A nanobody on an Oceanobacillus PDZ domain-containing protein, one mutation at a time

The target is a PDZ domain-containing protein from Oceanobacillus, and the binder is a nanobody. The site poses a mixed chemical problem. A strand of the target offers backbone groups that can hydrogen-bond to a neighboring chain, and the side chains around it are varied: several are positively charged, a few are negatively charged, and others are greasy or aromatic. A binder has to answer the charges, cover the greasy patches and avoid burying polar groups without partners. Structures and outcomes alike are computed here; no laboratory binding measurement supports any of them.

The target chain reads: MGIVHSSAKGNIGTEVLQVKESSTADTAEIKPNDIILEMDGDKITGYEAFELTLNKRAVHSYVHLIILRKNKRISVNCMVDNYPETY

The starting nanobody reads: QVQLQESGGGLVQPGGSLRLSCAASGRTFSISLMGWFRQAPGKGREFVASISSSGSFTDYTDSVKGRFTISRDNAKNTMYLQMNNLKPEDTATYYCARIQELDLDDYSVKDAHWGQGTQVTVSS

In silico complex, binder last:
Amino acid sequence: MGIVHSSAKGNIGTEVLQVKESSTADTAEIKPNDIILEMDGDKITGYEAFELTLNKRAVHSYVHLIILRKNKRISVNCMVDNYPETY
Amino acid sequence: QVQLQESGGGLVQPGGSLRLSCAASGRTFSISLMGWFRQAPGKGREFVASISSSGSFTDYTDSVKGRFTISRDNAKNTMYLQMNNLKPEDTATYYCARIQELDLDDYSVKDAHWGQGTQVTVSS
């Protein structure tokens, strides 16, 4: 997916810190400071939950994300890619 | 360029059913968040339903829950809205939309492409 992320406070989501240019997250217009709350209906409590949930998905499939941006919940689709987790 | 064409609208009596279709051109349908919106005369466009690219997530406005079902067939590039137990307040022009982002609190959309609309009239 091409993001650098860290557990948000209170075990409520994972906060996007950076988005790799031209990644599938960049194409989906995911932004720094977004908090990823859900993936395909699964609650994302933090960094490890996001990685475990994402790893269950097929490469090149699409996942539905609910993100928190500026106190608004936003529904978006994003493609799963084979980019390794970095930084 | 995405083109969306709605069909299946018409005149029905209260309690009746209609099935709307939204045929999409281009290759982006299967990867897109899709939705139905409606607009009654003299009113703003309101959200009806949305469906994720795989169909794994659906959302509905409260007034249609239990009566309307959104679905999609990605092989045919077509989205559907099955409308059951129709009421006069469901009378509107119904639009399909390809949506980049949907705000789940106020249902505003970002980078949406809209169809031309199909009329649904529920009248005795």

Residues are numbered sequentially along each chain, so the nanobody numbers do not follow an antibody scheme. In the starting model, CDR3 does much of the work. Binder Leu102 and Leu104 pair backbone to backbone with target Ser75 and Arg73. Binder Glu101, Asp103 and Asp105 form salt bridges with target Arg69, Lys72 and Arg73, and binder Lys110 forms one with target Glu29. From CDR1, Ile31 lies against target Tyr62 and Leu33 against target Ser75. From CDR2, Ser52 and Phe57 cover target His64, and Ser56 hydrogen-bonds to target Asp40. This design is the first reference, the version against which each new mutation is compared.

Trial 1 changes phenylalanine 57 to arginine, in CDR2. The mutant is predicted to bind more weakly, so the reference stays. In the reference, Phe57 rests on target His64 and Ile66, an aromatic side chain over a partly greasy surface. For Arg57 the model gives no placement that can be trusted. A likely reason is that a charged side chain covers Ile66 less well than an aromatic ring does.

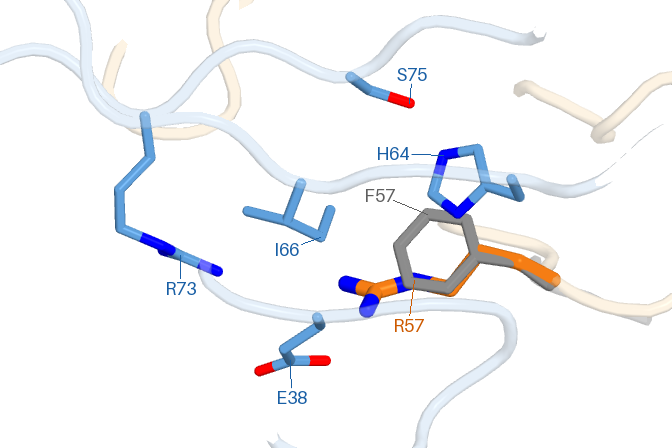
Phenylalanine 57 to arginine, with the old side chain in gray, the new one in orange, and target residues Glu38, His64, Ile66, Arg73 and Ser75 in blue. Here and below, any dashes link polar atoms that lie close in one sampled model; the discussion ignores those that don't recur across predictions.

Trial 2 changes glutamate 101 to glutamine, in CDR3. Predicted affinity is higher, and the mutant becomes the reference. Glu101 forms a salt bridge with target Arg69 and lies against target Ile74 and Val76. Gln101 keeps the contact with those two residues, trades the salt bridge for a hydrogen bond to Arg69, and adds side-chain hydrogen bonds to the backbone of target Ala28 and Glu29. The extra hydrogen bonds may more than repay the lost charge pairing.

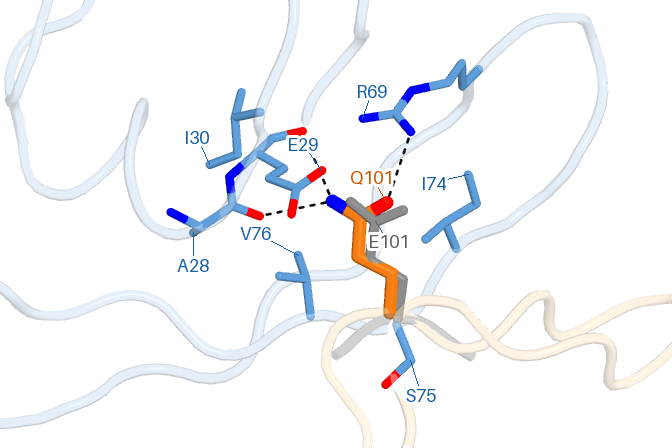
Glutamate 101 to glutamine, beside target residues Ala28, Glu29, Ile30, Arg69, Ile74, Ser75 and Val76.

Trial 3 changes serine 53 to alanine, in CDR2. Predicted affinity is essentially unchanged, and the reference stays. Ser53 only grazes target Tyr62 and Asn77. In the mutant, the backbone of Ala53 hydrogen-bonds to Asn77. Since the serine side chain makes so little contact, it is reasonable that removing its hydroxyl costs little.

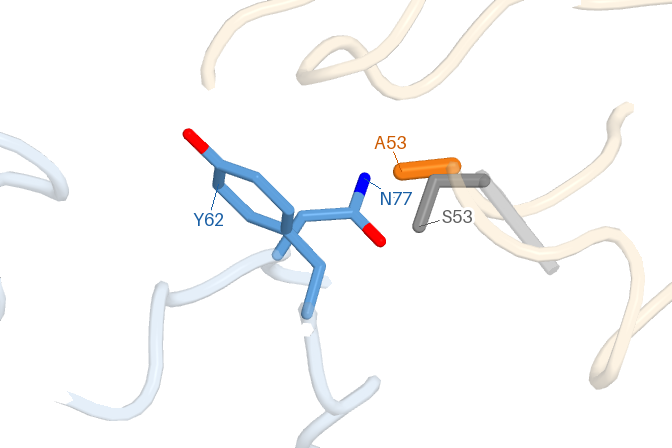
Serine 53 to alanine, beside target residues Tyr62 and Asn77.

Trial 4 changes serine 52 to asparagine, also in CDR2. This mutation is predicted to impair binding, and the reference is kept. Both the old and the new side chain sit against target His64, so the listed contacts do not explain the loss. Asparagine is larger than serine, and one possibility is that the space beside the histidine suits the smaller residue.

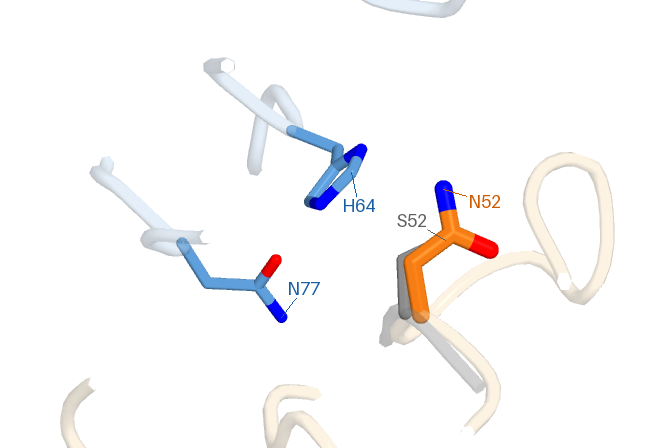
Serine 52 to asparagine, beside target residues His64 and Asn77.

Trial 5 changes glutamine 101 to glycine, at the CDR3 position altered in trial 2. The result is a large predicted loss, and the reference does not change. Gln101 hydrogen-bonds to Arg69 and to the backbone of Ala28 and Glu29, all on the target, while also covering target Ile74 and Val76. Glycine has no side chain with which to do any of this, which probably accounts for much of the drop. The model does not place the mutant reliably.

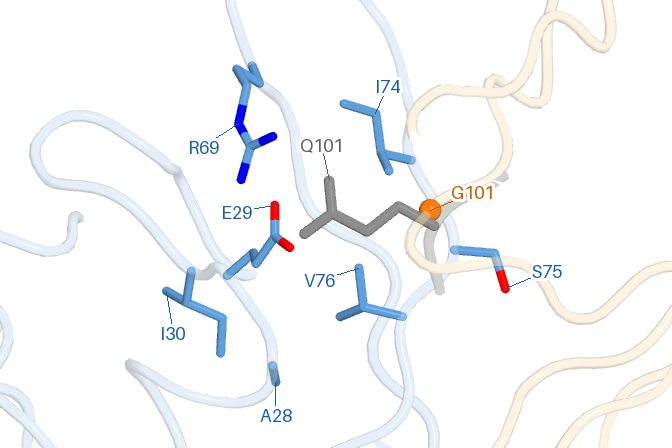
Glutamine 101 to glycine, beside target residues Ala28, Glu29, Ile30, Arg69, Ile74, Ser75 and Val76.

Trial 6 changes leucine 33 to arginine, in CDR1. Predicted affinity is much lower, and the reference stands. Leu33 is a greasy side chain resting on target Ser75, and the model offers no dependable position for its replacement. Arginine is longer and charged, so it may be a poor substitute in a spot occupied by a compact, uncharged residue.

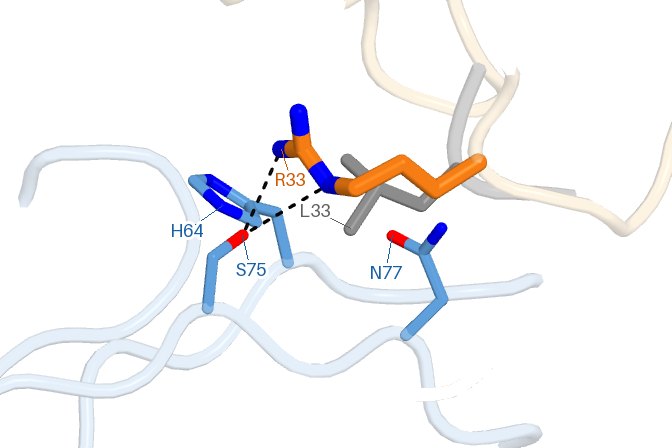
Leucine 33 to arginine, beside target residues His64, Ser75 and Asn77.

Trial 7 changes glutamine 100 to glutamate, in CDR3. The mutant is predicted to bind more weakly, leaving the reference in place. The side chain of Gln100 hydrogen-bonds to the backbone of target Thr27. Glu100 loses that bond and has only slight contact with target Ser75 and Val76. The new negative charge, in a region that also holds target Glu29, may be part of the problem.

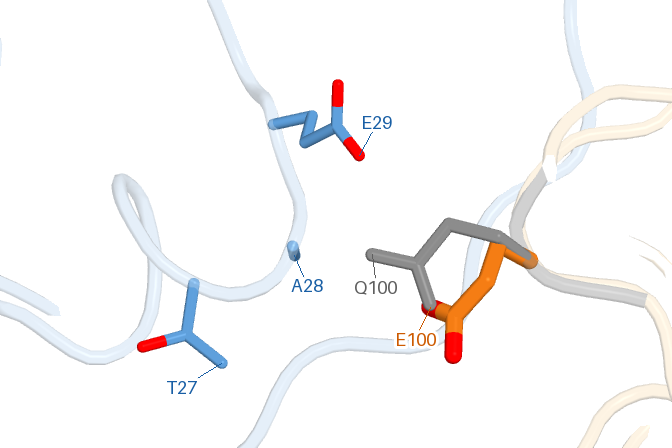
Glutamine 100 to glutamate, beside target residues Thr27, Ala28 and Glu29.

Trial 8 changes leucine 102 to phenylalanine, in CDR3. Predicted affinity is lower, and the reference stays. The backbone pairing between residue 102 and target Ser75 survives, the new ring lies against Ser75, and neighboring binder Asp103 gains contact with target Ile74. On paper the mutant has more contacts, not fewer, so they do not explain the loss.

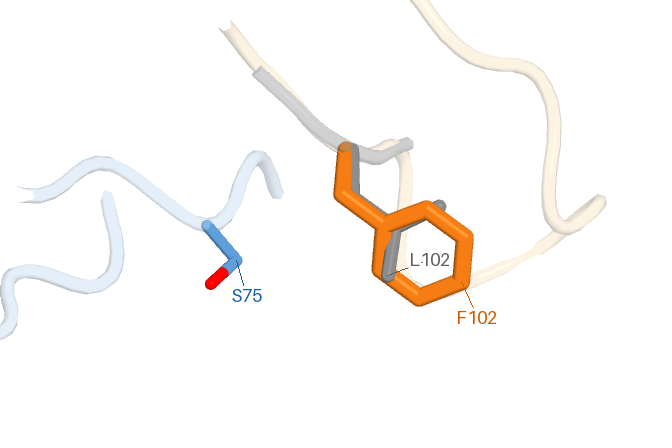
Leucine 102 to phenylalanine, beside target residue Ser75.

Trial 9 changes leucine 102 to isoleucine. It is predicted to bind about as well as the reference, which is retained. The backbone pairing with target Ser75 is again intact, although binder Asp105 no longer hydrogen-bonds to the backbone of target Arg73. Leucine and isoleucine are equally greasy and the same size, which fits the small effect.

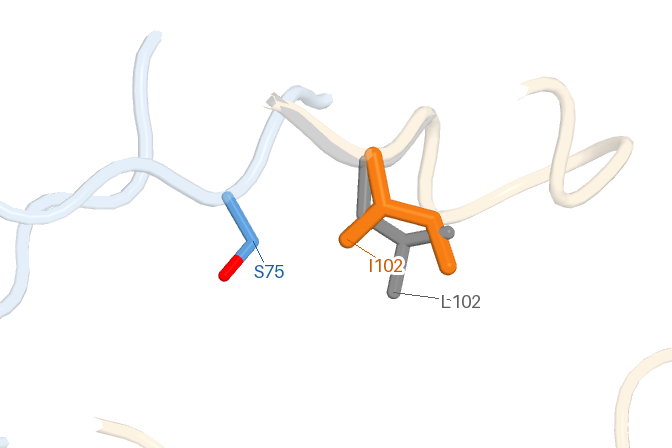
Leucine 102 to isoleucine, beside target residue Ser75.

Trial 10 changes glutamine 101 to isoleucine. It brings a large predicted loss, and the reference is unchanged. Isoleucine has bulk that could cover target Ile74 and Val76, but it cannot replace the side-chain hydrogen bonds to Arg69 and to the backbone of Ala28 and Glu29. That missing polarity is the likeliest reason, though the mutant's pose is too uncertain to confirm it.

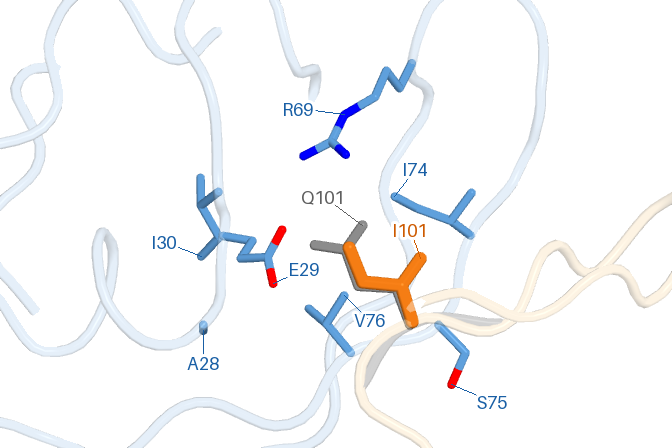
Glutamine 101 to isoleucine, beside target residues Ala28, Glu29, Ile30, Arg69, Ile74, Ser75 and Val76.

Trial 11 changes aspartate 111 to serine, near the end of CDR3. Predicted affinity barely moves, and the reference stays. Asp111 sits near target Glu29, a negative charge facing another. Ser111 removes that repulsion but makes no lasting contact of its own. The repulsion was perhaps weak to begin with.

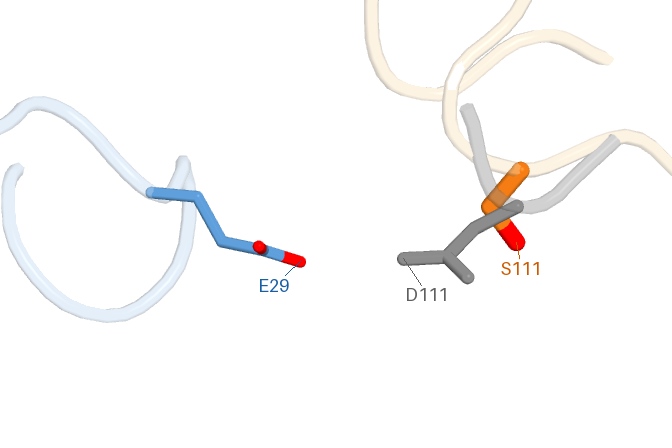
Aspartate 111 to serine, beside target residue Glu29.

Trial 12 changes isoleucine 31 to serine, in CDR1. The mutant is predicted to bind more tightly and becomes the reference. Both side chains lie against target Tyr62, so the contact list does not account for the gain. Serine is smaller and more polar, and either property might suit this spot better.

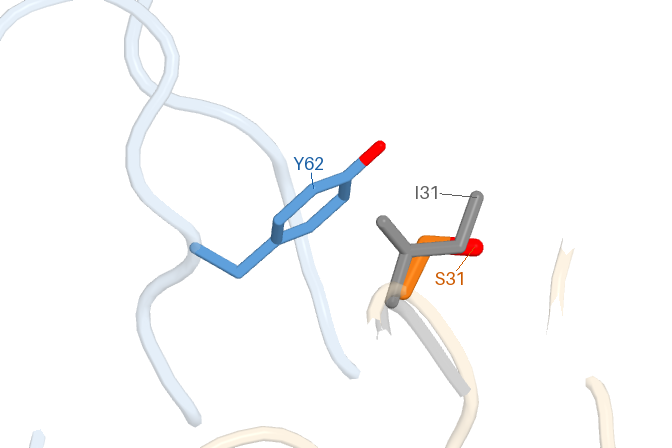
Isoleucine 31 to serine, beside target residue Tyr62.

Trial 13 changes leucine 102 to methionine. This is predicted to impair binding, and the reference is kept. Backbone pairing with target Ser75 persists, while binder Asp105 loses its hydrogen bond to the backbone of target Arg73. The isoleucine mutant lost the same bond at no clear predicted cost, so that loss alone is not a sufficient explanation.

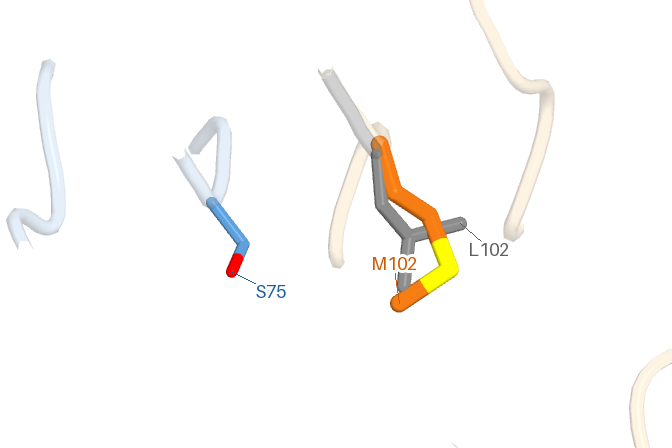
Leucine 102 to methionine, beside target residue Ser75.

Trial 14 changes glutamine 100 to leucine. Predicted affinity is higher, and this mutant is the new reference. The hydrogen bond from Gln100 to the backbone of target Thr27 disappears, and Leu100 instead rests against target Ala28 and Glu29. Greasy contact with the alanine plausibly outweighs the lost bond. The glutamate of trial 7 gave up the same bond without gaining this contact.

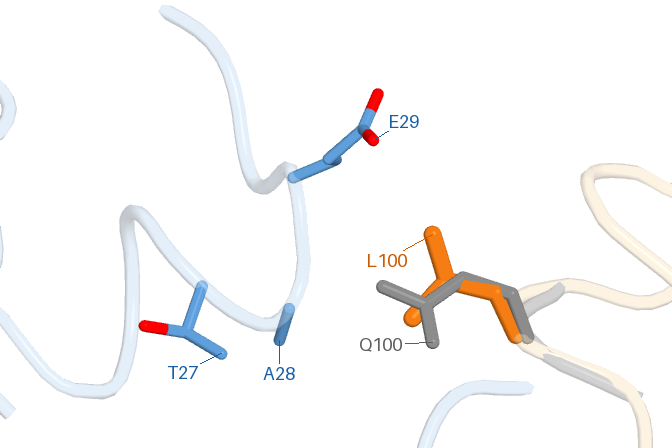
Glutamine 100 to leucine, beside target residues Thr27, Ala28 and Glu29.

Trial 15 changes phenylalanine 57 to arginine, the mutation of trial 1, now in a reference that differs at positions 31, 100 and 101. This time there is no clear predicted change, and the reference stays. Phe57 lies against target His64. Arg57 does too, and adds a salt bridge with target Glu38. Elsewhere, binder Asp105 gains a salt bridge with target Arg73, while binder Leu104 loses contact with target Ile66. The new charge pairs may offset the lost greasy contact.

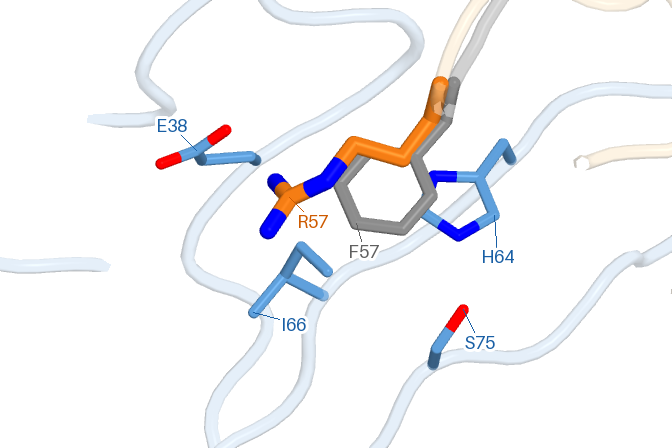
Phenylalanine 57 to arginine in the later reference, beside target residues Glu38, His64, Ile66 and Ser75.

Trial 16 changes aspartate 103 to glycine, in CDR3. Predicted affinity is much lower, and the reference remains. Asp103 lies against target Lys72 and forms a salt bridge with it. Glycine removes the charge and the side chain together, and the model cannot settle on a position for the mutant. Loss of the charge pair is a natural explanation, but glycine also makes the loop more flexible, and this trial cannot separate the two effects.

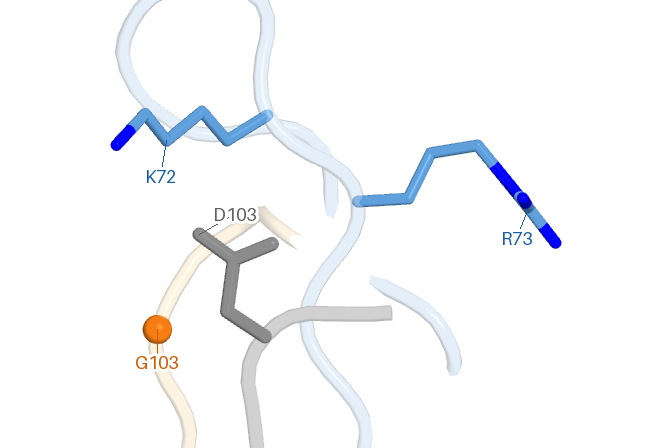
Aspartate 103 to glycine, with the mutant laid onto the earlier design's pose, beside target residues Lys72 and Arg73.

Trial 17 changes leucine 33 to phenylalanine, in CDR1. The mutant is predicted to bind more weakly, so the reference stays. Phe33 keeps contact with target Ser75 and reaches target Asn77 as well. Binder Asp105 exchanges its hydrogen bond to the backbone of target Arg73 for a salt bridge with that residue. Added contact does not bring a predicted gain here; the larger ring may simply fit less well than leucine.

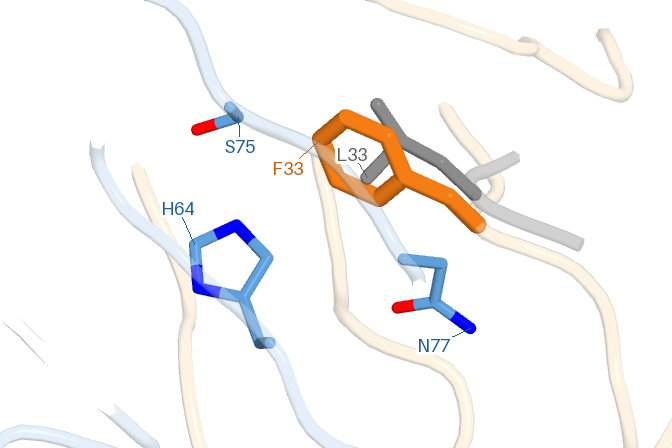
Leucine 33 to phenylalanine, beside target residues His64, Ser75 and Asn77.

The best design overall is therefore the one from trial 14. It carries three mutations relative to the start: isoleucine 31 to serine, glutamine 100 to leucine and glutamate 101 to glutamine. It is predicted to bind far more tightly than the starting design, though confidence in its modelled interface is only moderate.

The final nanobody reads: QVQLQESGGGLVQPGGSLRLSCAASGRTFSSSLMGWFRQAPGKGREFVASISSSGSFTDYTDSVKGRFTISRDNAKNTMYLQMNNLKPEDTATYYCARILQLDLDDYSVKDAHWGQGTQVTVSS

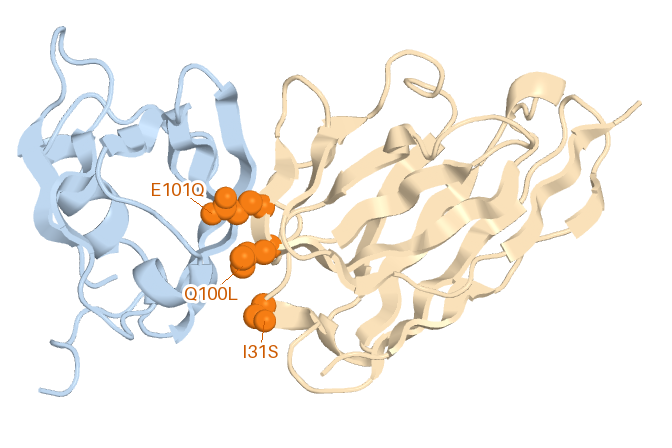
The whole final complex, with the target in pale blue, the binder in pale orange, and the side chains that differ from the start as orange spheres.

What does this target want from a binder? The predictions place most of the interface on CDR3. At position 101 they favor glutamine, which can hydrogen-bond to target Arg69 and to the backbone of Ala28 and Glu29 while covering Ile74 and Val76; glutamate is weaker, and glycine and isoleucine are much worse. At position 100 they favor leucine against Ala28 and Glu29, over glutamine and especially over a negative charge. Position 103 should keep its aspartate opposite Lys72, although only glycine was tried there. At position 102, leucine or isoleucine serves about equally well beside Ser75, while phenylalanine and methionine are predicted to cost affinity for reasons the contacts do not show.

In CDR1, the predictions favor a small polar serine at position 31 beside Tyr62, and leucine at position 33, where both a charge and a larger ring do worse. In CDR2, serine is preferred to asparagine at position 52, and position 53 accepts serine or alanine. Position 57 depends on its surroundings: phenylalanine is the safer choice, but arginine is tolerated in the later design. Position 111 accepts aspartate or serine. The salt bridge from binder Lys110 to target Glu29 and the hydrogen bond from binder Ser56 to target Asp40 look useful in the model, but no mutation examines either. Above all, the predictions warn against removing the polar side chains at 101 and 103, and against assuming that a larger side chain with more contacts will bind better.